An aspartate marked one end of the binding site on the target, a DUF302 domain-containing protein from Parvularculaceae. From it ran a helical face rich in alanine and edged with polar side chains, with a short stretch of strand alongside. The binder was a helical minibinder of 67 residues. All structures and binding outcomes described here were estimated by computation, and none was measured.

Target sequence: MKRLTSILAAIMLGAGAANAQMQDGPAGGMMSPSHGPHILRHQSSAGFDATLAQLQAAVETRGFKTFAVIDHAAGAASIGQTLRPATLVIFGNPKGGTPAMQAEQLMALELPLKMLAIEDENGGATLVWRDMAHTFHEYGVEDHPAAEKMSAVLKAIAEEAGR

Starting binder sequence: MVGLGEWMEMLFANPDNEEAFKKMVEFLEKMKEKGILPKFLLQTIYKAFKRYGGNPKVLDYIKKLLQ

In silico complex, binder last:
Amino acid sequence: MKRLTSILAAIMLGAGAANAQMQDGPAGGMMSPSHGPHILRHQSSAGFDATLAQLQAAVETRGFKTFAVIDHAAGAASIGQTLRPATLVIFGNPKGGTPAMQAEQLMALELPLKMLAIEDENGGATLVWRDMAHTFHEYGVEDHPAAEKMSAVLKAIAEEAGR
Amino acid sequence: MVGLGEWMEMLFANPDNEEAFKKMVEFLEKMKEKGILPKFLLQTIYKAFKRYGGNPKVLDYIKKLLQ
């Protein structure tokens, strides 16, 4: 049931909760309690398919390894349902991830890195990822140098993929 | 700032764009030479061009790389 659960969770996370919570927060910053998702977004100048290909290329050309590409729309289609394109790319390398997990083993629940590409309602594409500085804070390791490094690399990949 | 995504978009708009095709091939061949061209990316490109009218030149090229 992990596949069905992941599809359903991604549908709900991608479509609704983050947008609703941002309506009440300060502009640009969601320093709210840890009850809502802490995600970052970058709107692509290209369509979904081109953005997804550029994301995968950026991951590899920056020296990361792609571990999985999870096509949630294909998952929905396999049970006769429709989902606007949403594809999760899971990637990393041991050099980057190992020090974080040595400092706090439970970070293995949050790693390797991942980035979601979605097709917007009006066309276009958006790249979505976790605010890793916040994630490290939740695990009590906010001062670890990987927090800033992972945040920066995710932003750079998103900007390249959605250029 | 022209990259893989832009060449794909040019080919979606004009399947006969020879320059965009050559640039896309050059980019993918460089990734292959460096050993960083994953099957995942080739499958993404293949699915994209199937959706956008089935560009035979691109599809044939990607199929050869997947073999």
């Amino acid at each position: 049931m992990k596949r069905l659960t992941s599809i359903l969770a991604a549908i709900m996370l991608g479509a609704g909760a983050a947008n609703a919570q941002m309506q009440d927060g300060p502009a640009g910053g969601m320093m709210s309690p840890s009850h809502g998702p802490h995600i970052l977004r970058h709107q692509s100048s290209a369509g979904f398919d081109a953005t997804l290909a550029q994301l995968q290329a950026a991951v590899e050309t920056r020296g990361f390894k792609t571990f999985a590409v999870i096509d949630h729309a294909a998952g929905a289609a396999s049970i006769g349902q429709t989902l606007r394109p949403a594809t999760l790319v899971i990637f990393g390398n041991p050099k980057g991830g190992t020090p974080a997990m040595q400092a706090e083993q439970l970070m293995a629940l949050e790693l390797p890195l991942k980035m979601l590409a979605i097709e917007d309602e009006n066309g276009g594409a958006t790249l979505v990822w976790r605010d890793m500085a916040h994630t490290f804070h939740e695990y009590g390791v906010e001062d670890h140098p990987a927090a800033e490094k992972m945040s920066a690399v995710l932003k750079a990949i998103a900007e390249e993929a959605g250029r | 700032m022209v990259g893989l995504g832009e060449w794909m978009e040019m080919l979606f708009a004009n399947p006969d764009n020879e320059e965009a095709f050559k640039k896309m091939v050059e980019f993918l061949e460089k990734m292959k030479e460096k050993g960083i061209l994953p099957k995942f990316l080739l499958q993404t490109i293949y699915k994209a061009f199937k959706r956008y009218g089935g560009n035979p030149k691109v599809l044939d090229y990607i199929k050869k790389l997947l073999q």

In the starting model, the binder's first helix lay against target Ala46, Ala50, Ala53 and Gln54. Its second helix and the following loop covered target Ala57, Glu60 and Thr61, while its third helix reached from the target's strand to Asp49. Each round applied substitutions to the incumbent, the best design so far, and was compared with it. Substituted residues always belong to the binder, and the partners they touch to the target.

Round 1 combined L4H+F40V+K47N. Leu4 had rested on target Ala53, Phe40 had covered the strand from Thr66 to Val69, and Lys47 had formed a salt bridge with Asp71. The variant came out far behind in the prediction. His4 only grazed Gln54, Asn47 had no steady partner, and Val40 gained a backbone hydrogen bond to Gln56 but no longer reached Phe67 or Ala68. Lost nonpolar surface and the lost charge pair could both have contributed.

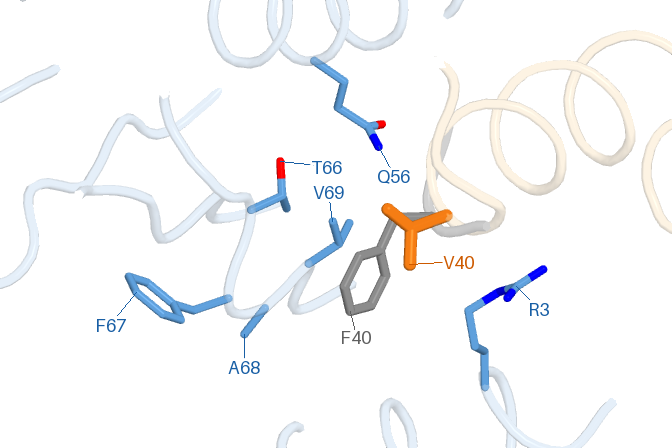
F40V near target Gln56 and Thr66 to Val69, with the old side chain in gray, the new one in orange and target residues in blue. Only one of the repeated predictions is pictured each time, with dashes for its possible hydrogen bonds; only those that persist from model to model count as bonds in the text.

Round 2 made Y52R, replacing a tyrosine in the third helix that lay against target Asp49. The substitution was predicted to strengthen binding, and the variant became the incumbent. Arg52 formed a salt bridge with Asp49, joining the binder's Arg51. A positive side chain probably suited this carboxylate better than a neutral ring, enough to outweigh a lost contact between binder Met31 and target Thr61.

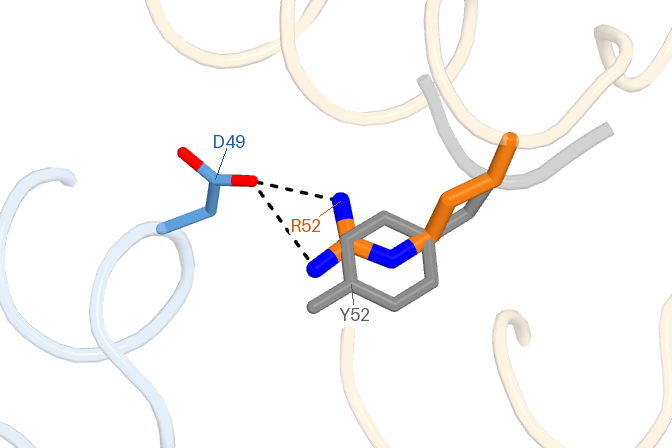
Y52R beside target Asp49.

In round 3, G3N added a side chain to an N-terminal loop position that had just brushed target Arg163. The variant scored about level with the incumbent and was not kept. Asn3 lay against Gln54, a contact that apparently added little.

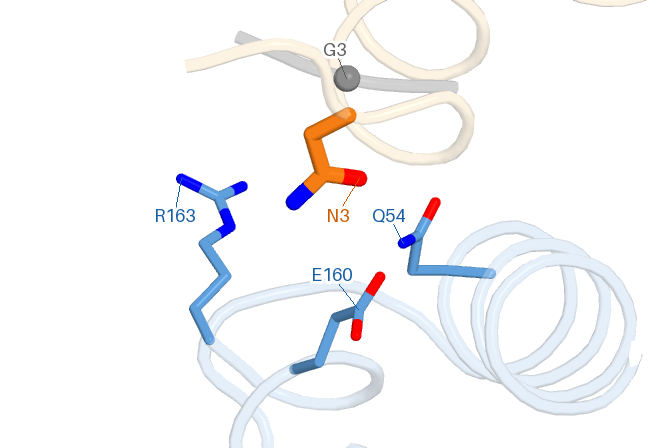
G3N with target Gln54, Glu160 and Arg163.

Round 4 tested N55F in a loop where the asparagine had no steady target contact. Predicted binding was essentially unchanged, and the incumbent stayed. Phe55 found no partner either, although binder Phe12 settled against target Asp49. The new ring was presumably too remote to matter.

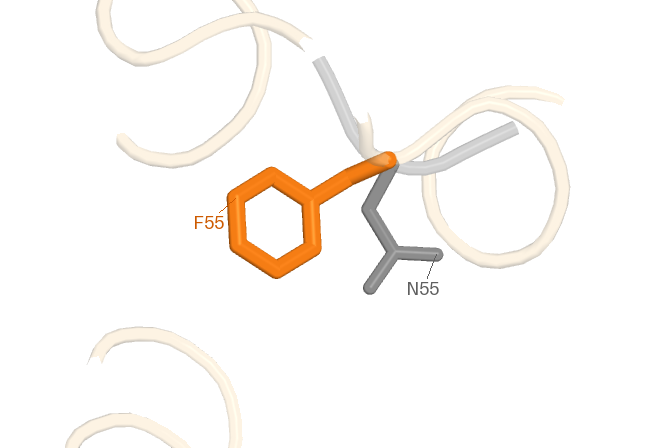
N55F, with no target residue near enough to draw.

Round 5 brought together F12S+L41Q+A48I. Phe12 had lightly touched target Asp49, Leu41 had sat on Ala53, Gln56 and Ala57, and Ala48 had lain against Asp49. The combination was computed to be highly unfavorable. No reliable binding arrangement emerged, so new contacts could not be assigned. A polar glutamine over the alanine surface was a plausible liability, but it could not be separated from the other substitutions.

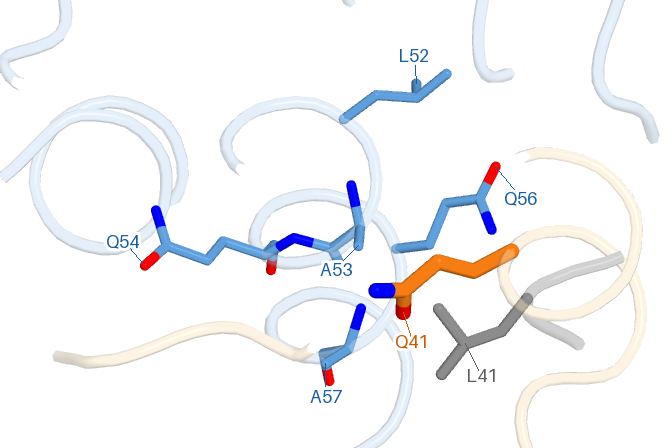
L41Q superimposed on the incumbent's complex, near target Leu52, Ala53, Gln54, Gln56 and Ala57.

In round 6, V2I lengthened a valine that had only skimmed target Arg163. The prediction hardly moved, and the substitution was set aside. Ile2 made the same glancing contact, so its extra carbon seemed to have little to bury itself against. Binder Phe12 again met target Asp49.

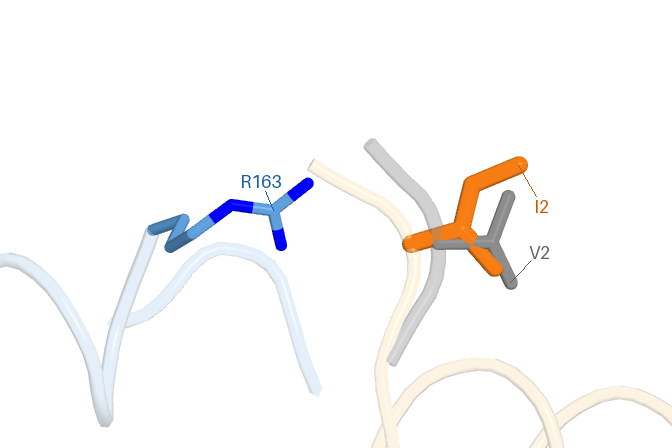
V2I beside target Arg163.

Round 7 introduced M1V+A48L+R51L. Met1 had grazed target Arg163, while Ala48 had touched Asp49 and Arg51 had made a salt bridge with it. This variant scored far below the incumbent. The binder adopted a different pose, with Val1 on Val69, Leu48 on Glu60 and Thr61, and Leu51 without a steady partner. Adding bulk and removing charge beside Asp49 may together have undermined the original arrangement.

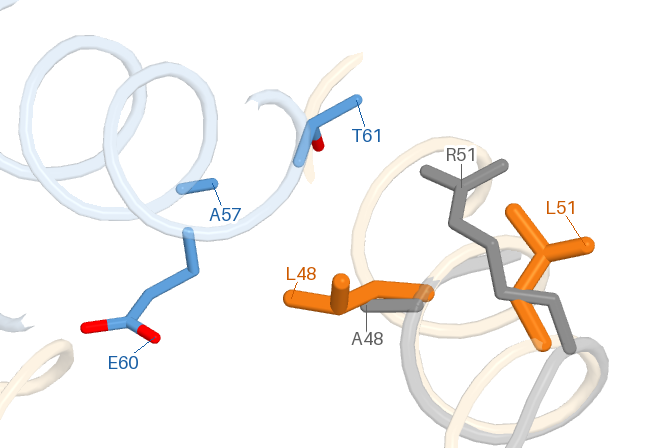
A48L and R51L near target Ala57, Glu60 and Thr61, with the earlier binder superimposed on the variant.

Round 8 applied E9D+F12L+K47H. Glu9 had lain across target Ala46 and Ala50 and hydrogen-bonded to the backbone of Gly47, Phe12 had brushed Asp49, and Lys47 had paired with Asp71. Together the substitutions were predicted to diminish binding sharply. The shorter Asp9 kept the hydrogen bond and the Ala50 contact but lost Ala46, and neither Leu12 nor His47 held a partner. Histidine, being shorter than lysine and mostly neutral, was probably a poor match for Asp71, though its share of the loss was unknown.

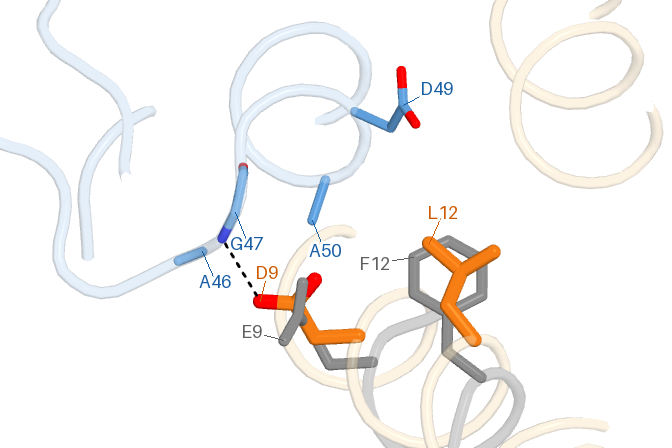
E9D and F12L with target Ala46, Gly47, Asp49 and Ala50.

In round 9, K57E reversed the charge of a residue in the binder's fourth helix that had no lasting contact with the target. The result was computed to be roughly neutral, leaving the incumbent in place. Glu57 also stayed clear of the target, which likely explained the indifference to its charge.

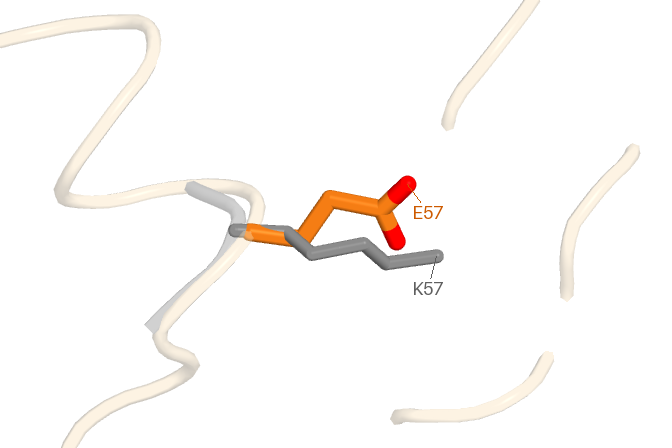
K57E, with no target residue within drawing range.

Round 10 joined V2I+G3N+P38S. Val2 and Gly3 had each made only slight contact with target Arg163, and Pro38 had rested on Glu60. The variant came out ahead in the prediction and became the incumbent, carrying all three substitutions forward along with Y52R. Ile2 now nestled among Gln54, Ala57, Ala58, Thr61 and Glu160, with backbone hydrogen bonds to Gln54, Glu160 and Arg163. Asn3 hydrogen-bonded to Arg163, and Ser38 to Glu60 through both backbone and side chain. Binder Met31 and Ile36 lost their contacts with Glu60.

Unlike proline, serine has a backbone NH and a hydroxyl to offer a carboxylate, and the N-terminal loop appeared to have become an anchor. V2I and G3N had each been neutral alone, but P38S was never tested singly, so the gain could have come from it or from the combination.

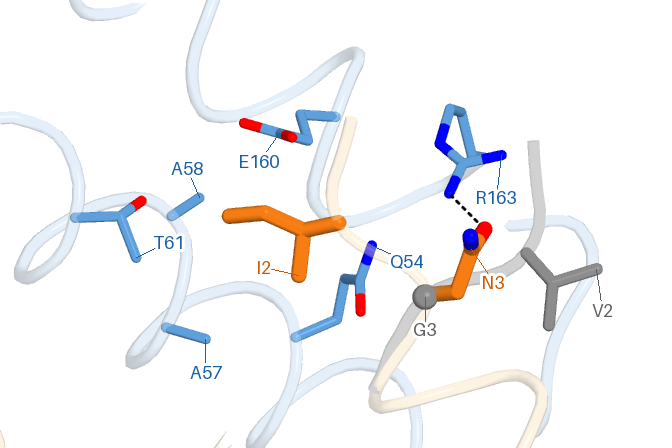
V2I and G3N with target Gln54, Ala57, Ala58, Thr61, Glu160 and Arg163, with the earlier binder superimposed on the variant.

Round 11 made I2S+M8F+E9K. Ile2 had occupied its niche between target Gln54 and Glu160, Met8 had touched Ala53, and Glu9 had contacted Ala46, Gly47 and Ala50. A large weakening of binding was predicted. Ser2 retained only a faint contact with Glu160, binder Asn3 lost its hydrogen bond to Arg163, and Lys9 had no steady partner. Phe8 did cover Ala50 and Ala53, but this apparently could not offset the loosened N-terminus and the loss at position 9.

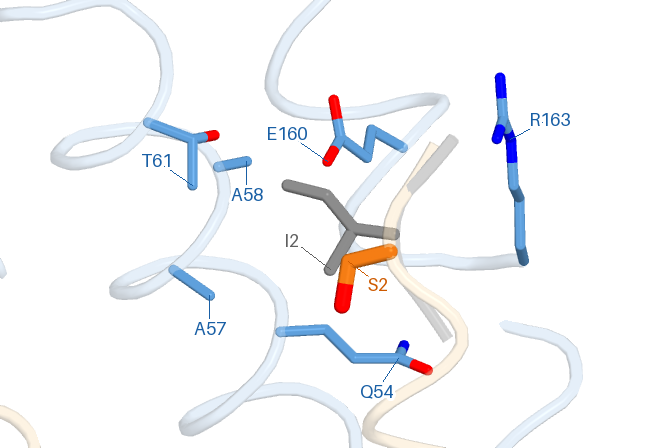
I2S with target Gln54, Ala57, Ala58, Thr61, Glu160 and Arg163.

In round 12, A48N replaced the small side chain lying against target Asp49. The variant scored below the incumbent. Asn48 kept that contact and added a hydrogen bond to the backbone of Asp49, but binder Arg52 fitted less closely against the aspartate and binder Glu9 lost target Ala46. The larger side chain probably nudged its neighbors away, costing more than the hydrogen bond returned.

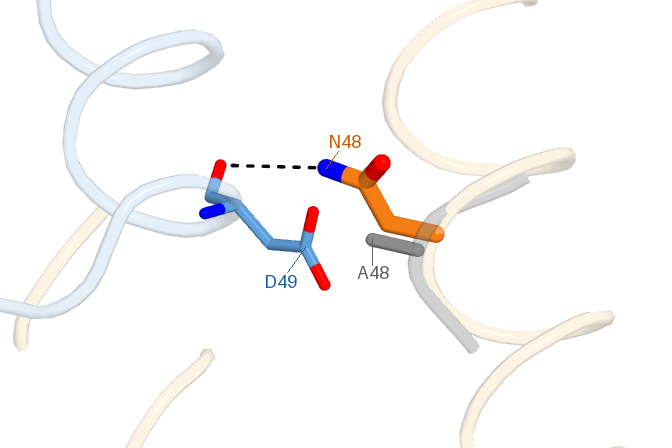
A48N beside target Asp49.

Round 13 tested I36Q at a loop residue resting on target Thr61. Binding was predicted to be about the same, and the substitution was not adopted. Gln36 touched Glu60 and Thr61 and hydrogen-bonded to the backbone of the latter. This edge position seemed able to exchange a nonpolar contact for a polar one at little cost.

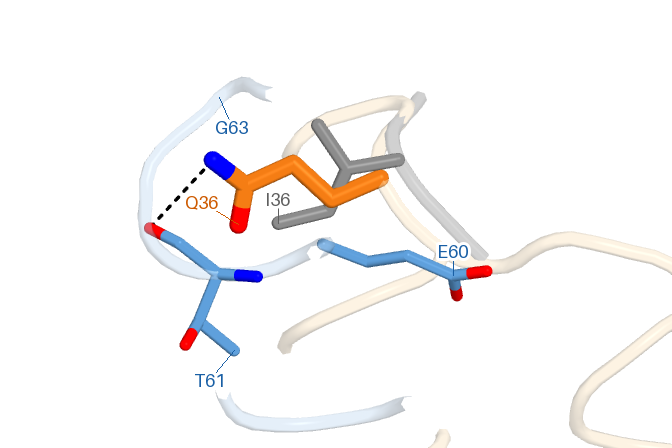
I36Q with target Glu60, Thr61 and Gly63.

Round 14 combined S38K+K47N+A48R. Ser38 had hydrogen-bonded to target Glu60, Lys47 had paired with Asp71, and Ala48 had touched Asp49. The prediction placed the variant far behind. Lys38 merely leaned on Glu60, and Asn47 had no steady partner. Arg48 reached target Phe48 and formed a salt bridge with Asp49, but binder Arg51 lost its own bridge there. The new arginine thus seemed to displace an existing interaction, while polar links were being lost elsewhere.

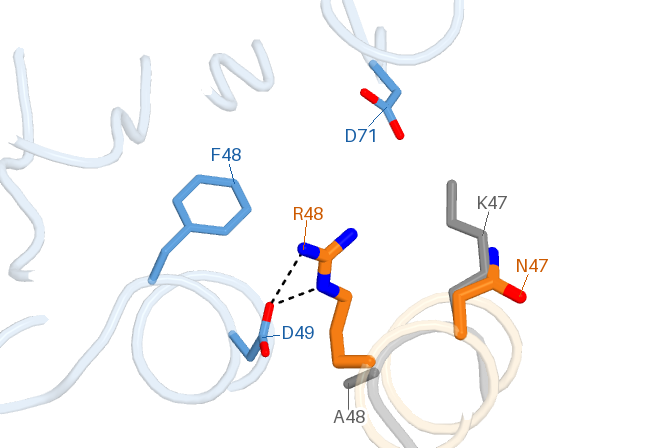
A48R and K47N with target Phe48, Asp49 and Asp71.

Round 15 introduced S38T+F40Y+R51H. Ser38 had engaged target Glu60, Phe40 had covered the strand and made a backbone hydrogen bond to Gln56, and Arg51 had paired with Asp49. The set was computed to be strongly unfavorable. The binder moved to another pose, in which Thr38 hydrogen-bonded to Gln54, Tyr40 lay on Arg163 and His51 had no steady contact. As in round 7, a changed pose accompanied the loss of Arg51, suggesting without proving that its salt bridge helped orient the binder.

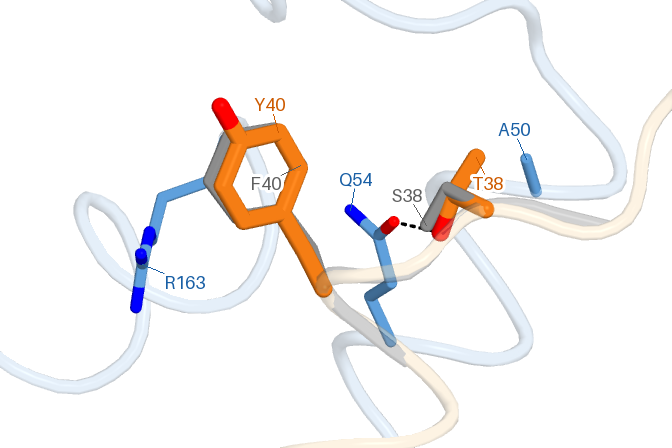
F40Y and S38T near target Ala50, Gln54 and Arg163, with the earlier binder superimposed on the variant.

In round 16, L4W enlarged a leucine that sat on target Ala53 and made a backbone hydrogen bond to Gln54. This single substitution was predicted to weaken binding greatly. Trp4 spread over Ala53, Gln54 and Ala57, but the backbone hydrogen bond was gone, and binder Ile2 lost its hold on Gln54 and Ala57. The indole probably took up space that the N-terminal loop needed.

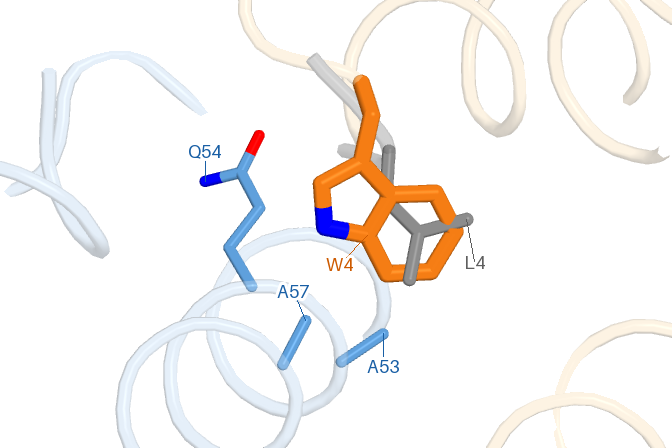
L4W with target Ala53, Gln54 and Ala57.

Round 17 applied N3Q+E9F+I45R. Asn3 had hydrogen-bonded to target Arg163, Glu9 had contacted Ala46, Gly47 and Ala50, and Ile45 had only grazed Ala53. The variant fell far below the incumbent in the prediction. It could not be placed on the target with confidence, so contacts offered no explanation. Chemically, phenylalanine could not supply the glutamate's side-chain hydrogen bond, and arginine would have brought charge close to a nonpolar surface.

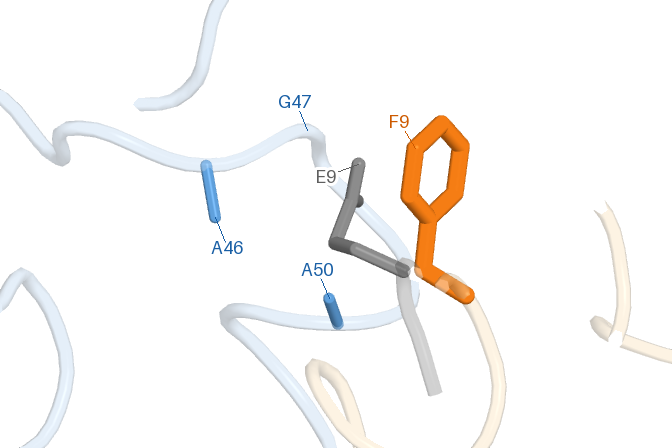
E9F superimposed on the incumbent's complex, near target Ala46, Gly47 and Ala50.

Round 18 made M31R+I36R+A48R. Met31 and Ile36 had both rested on target Thr61, and Ala48 on Asp49. Predicted binding was greatly diminished. Arg31 nevertheless formed a salt bridge with Glu60 and hydrogen bonds to Ala57 and Thr61, Arg36 bonded to the backbone of Thr61, and Arg48 paired with Asp49. Binder Phe27 lost Thr61, and binder Leu41 shifted from Gln56 to Glu60. The new contacts did not account for the outcome, although crowding and the cost of stripping water from charged groups may have contributed.

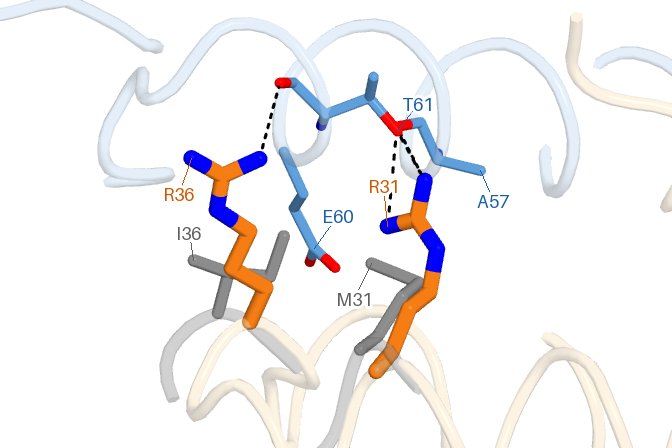
M31R and I36R with target Ala57, Glu60 and Thr61.

Round 19 tested L4K+L37K+F40Y. Leu4 had engaged target Ala53 and Gln54, Leu37 had brushed Glu60, and Phe40 had covered the strand. The variant came out far behind in the prediction. Tyr40 preserved the phenylalanine's contacts and added a hydrogen bond to the backbone of Phe67, whereas Lys37 had no steady partner and Lys4 scarcely reached Gln54. Binder Ile2 again lost Gln54 and Ala57. The resemblance to round 16 suggested that losing Leu4 mattered, though the other substitutions could not be cleared.

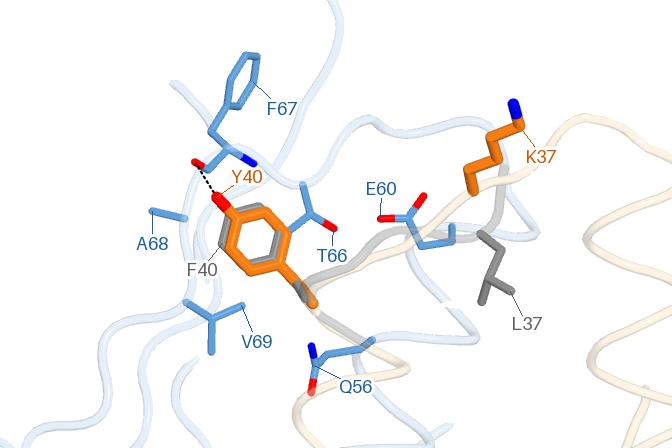
F40Y and L37K with target Gln56, Glu60 and Thr66 to Val69.

The best design overall was that of round 10, carrying V2I+G3N+P38S+Y52R. It scored above the starting binder, and its interface was predicted with confidence.

Final binder sequence: MINLGEWMEMLFANPDNEEAFKKMVEFLEKMKEKGILSKFLLQTIYKAFKRRGGNPKVLDYIKKLLQ

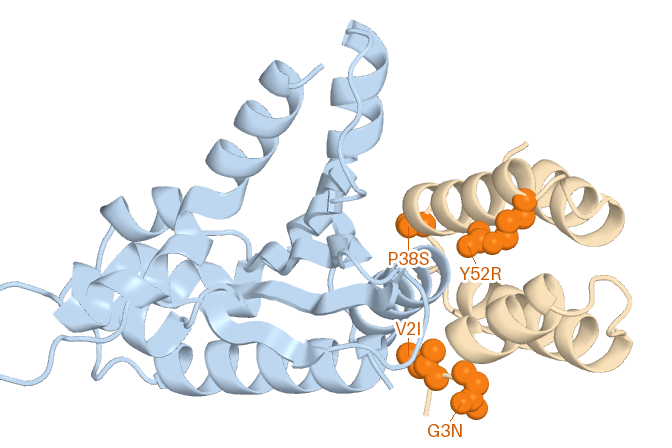
The whole final complex, with the target in pale blue, the binder in pale orange and the side chains that differ from the start as orange spheres.

Taken together, the predictions favored a closely fitted nonpolar center with polar anchors around it. On the target's alanine-rich face, binder Leu4, Met8, Phe27 and Leu41 supplied the nonpolar contacts, with Thr44 hydrogen-bonded to target Gln56 and Phe40 covering the strand. The size and shape of leucine appeared to matter at position 4, where tryptophan alone was very costly. At target Asp49, the predictions favored arginines at binder positions 51 and 52 and a small alanine at 48, since every variant with a larger residue there fell behind. Binder Lys47 opposite target Asp71 and binder Glu9 beside the target's Gly47 backbone also seemed worth keeping, although they, like Arg51, were only ever replaced in combination. At the other end of the site, the favored set was a branched nonpolar Ile2 tucked against the target helix, Asn3 bonded to target Arg163, and Ser38 bonded to target Glu60.

Binder positions 36, 55 and 57 tolerated the substitutions tried singly there. What the predictions argued against was added bulk at positions 4 and 48, removal of the charges facing the target's aspartates, and new hydrogen bonds or salt bridges gained at the expense of neighboring contacts.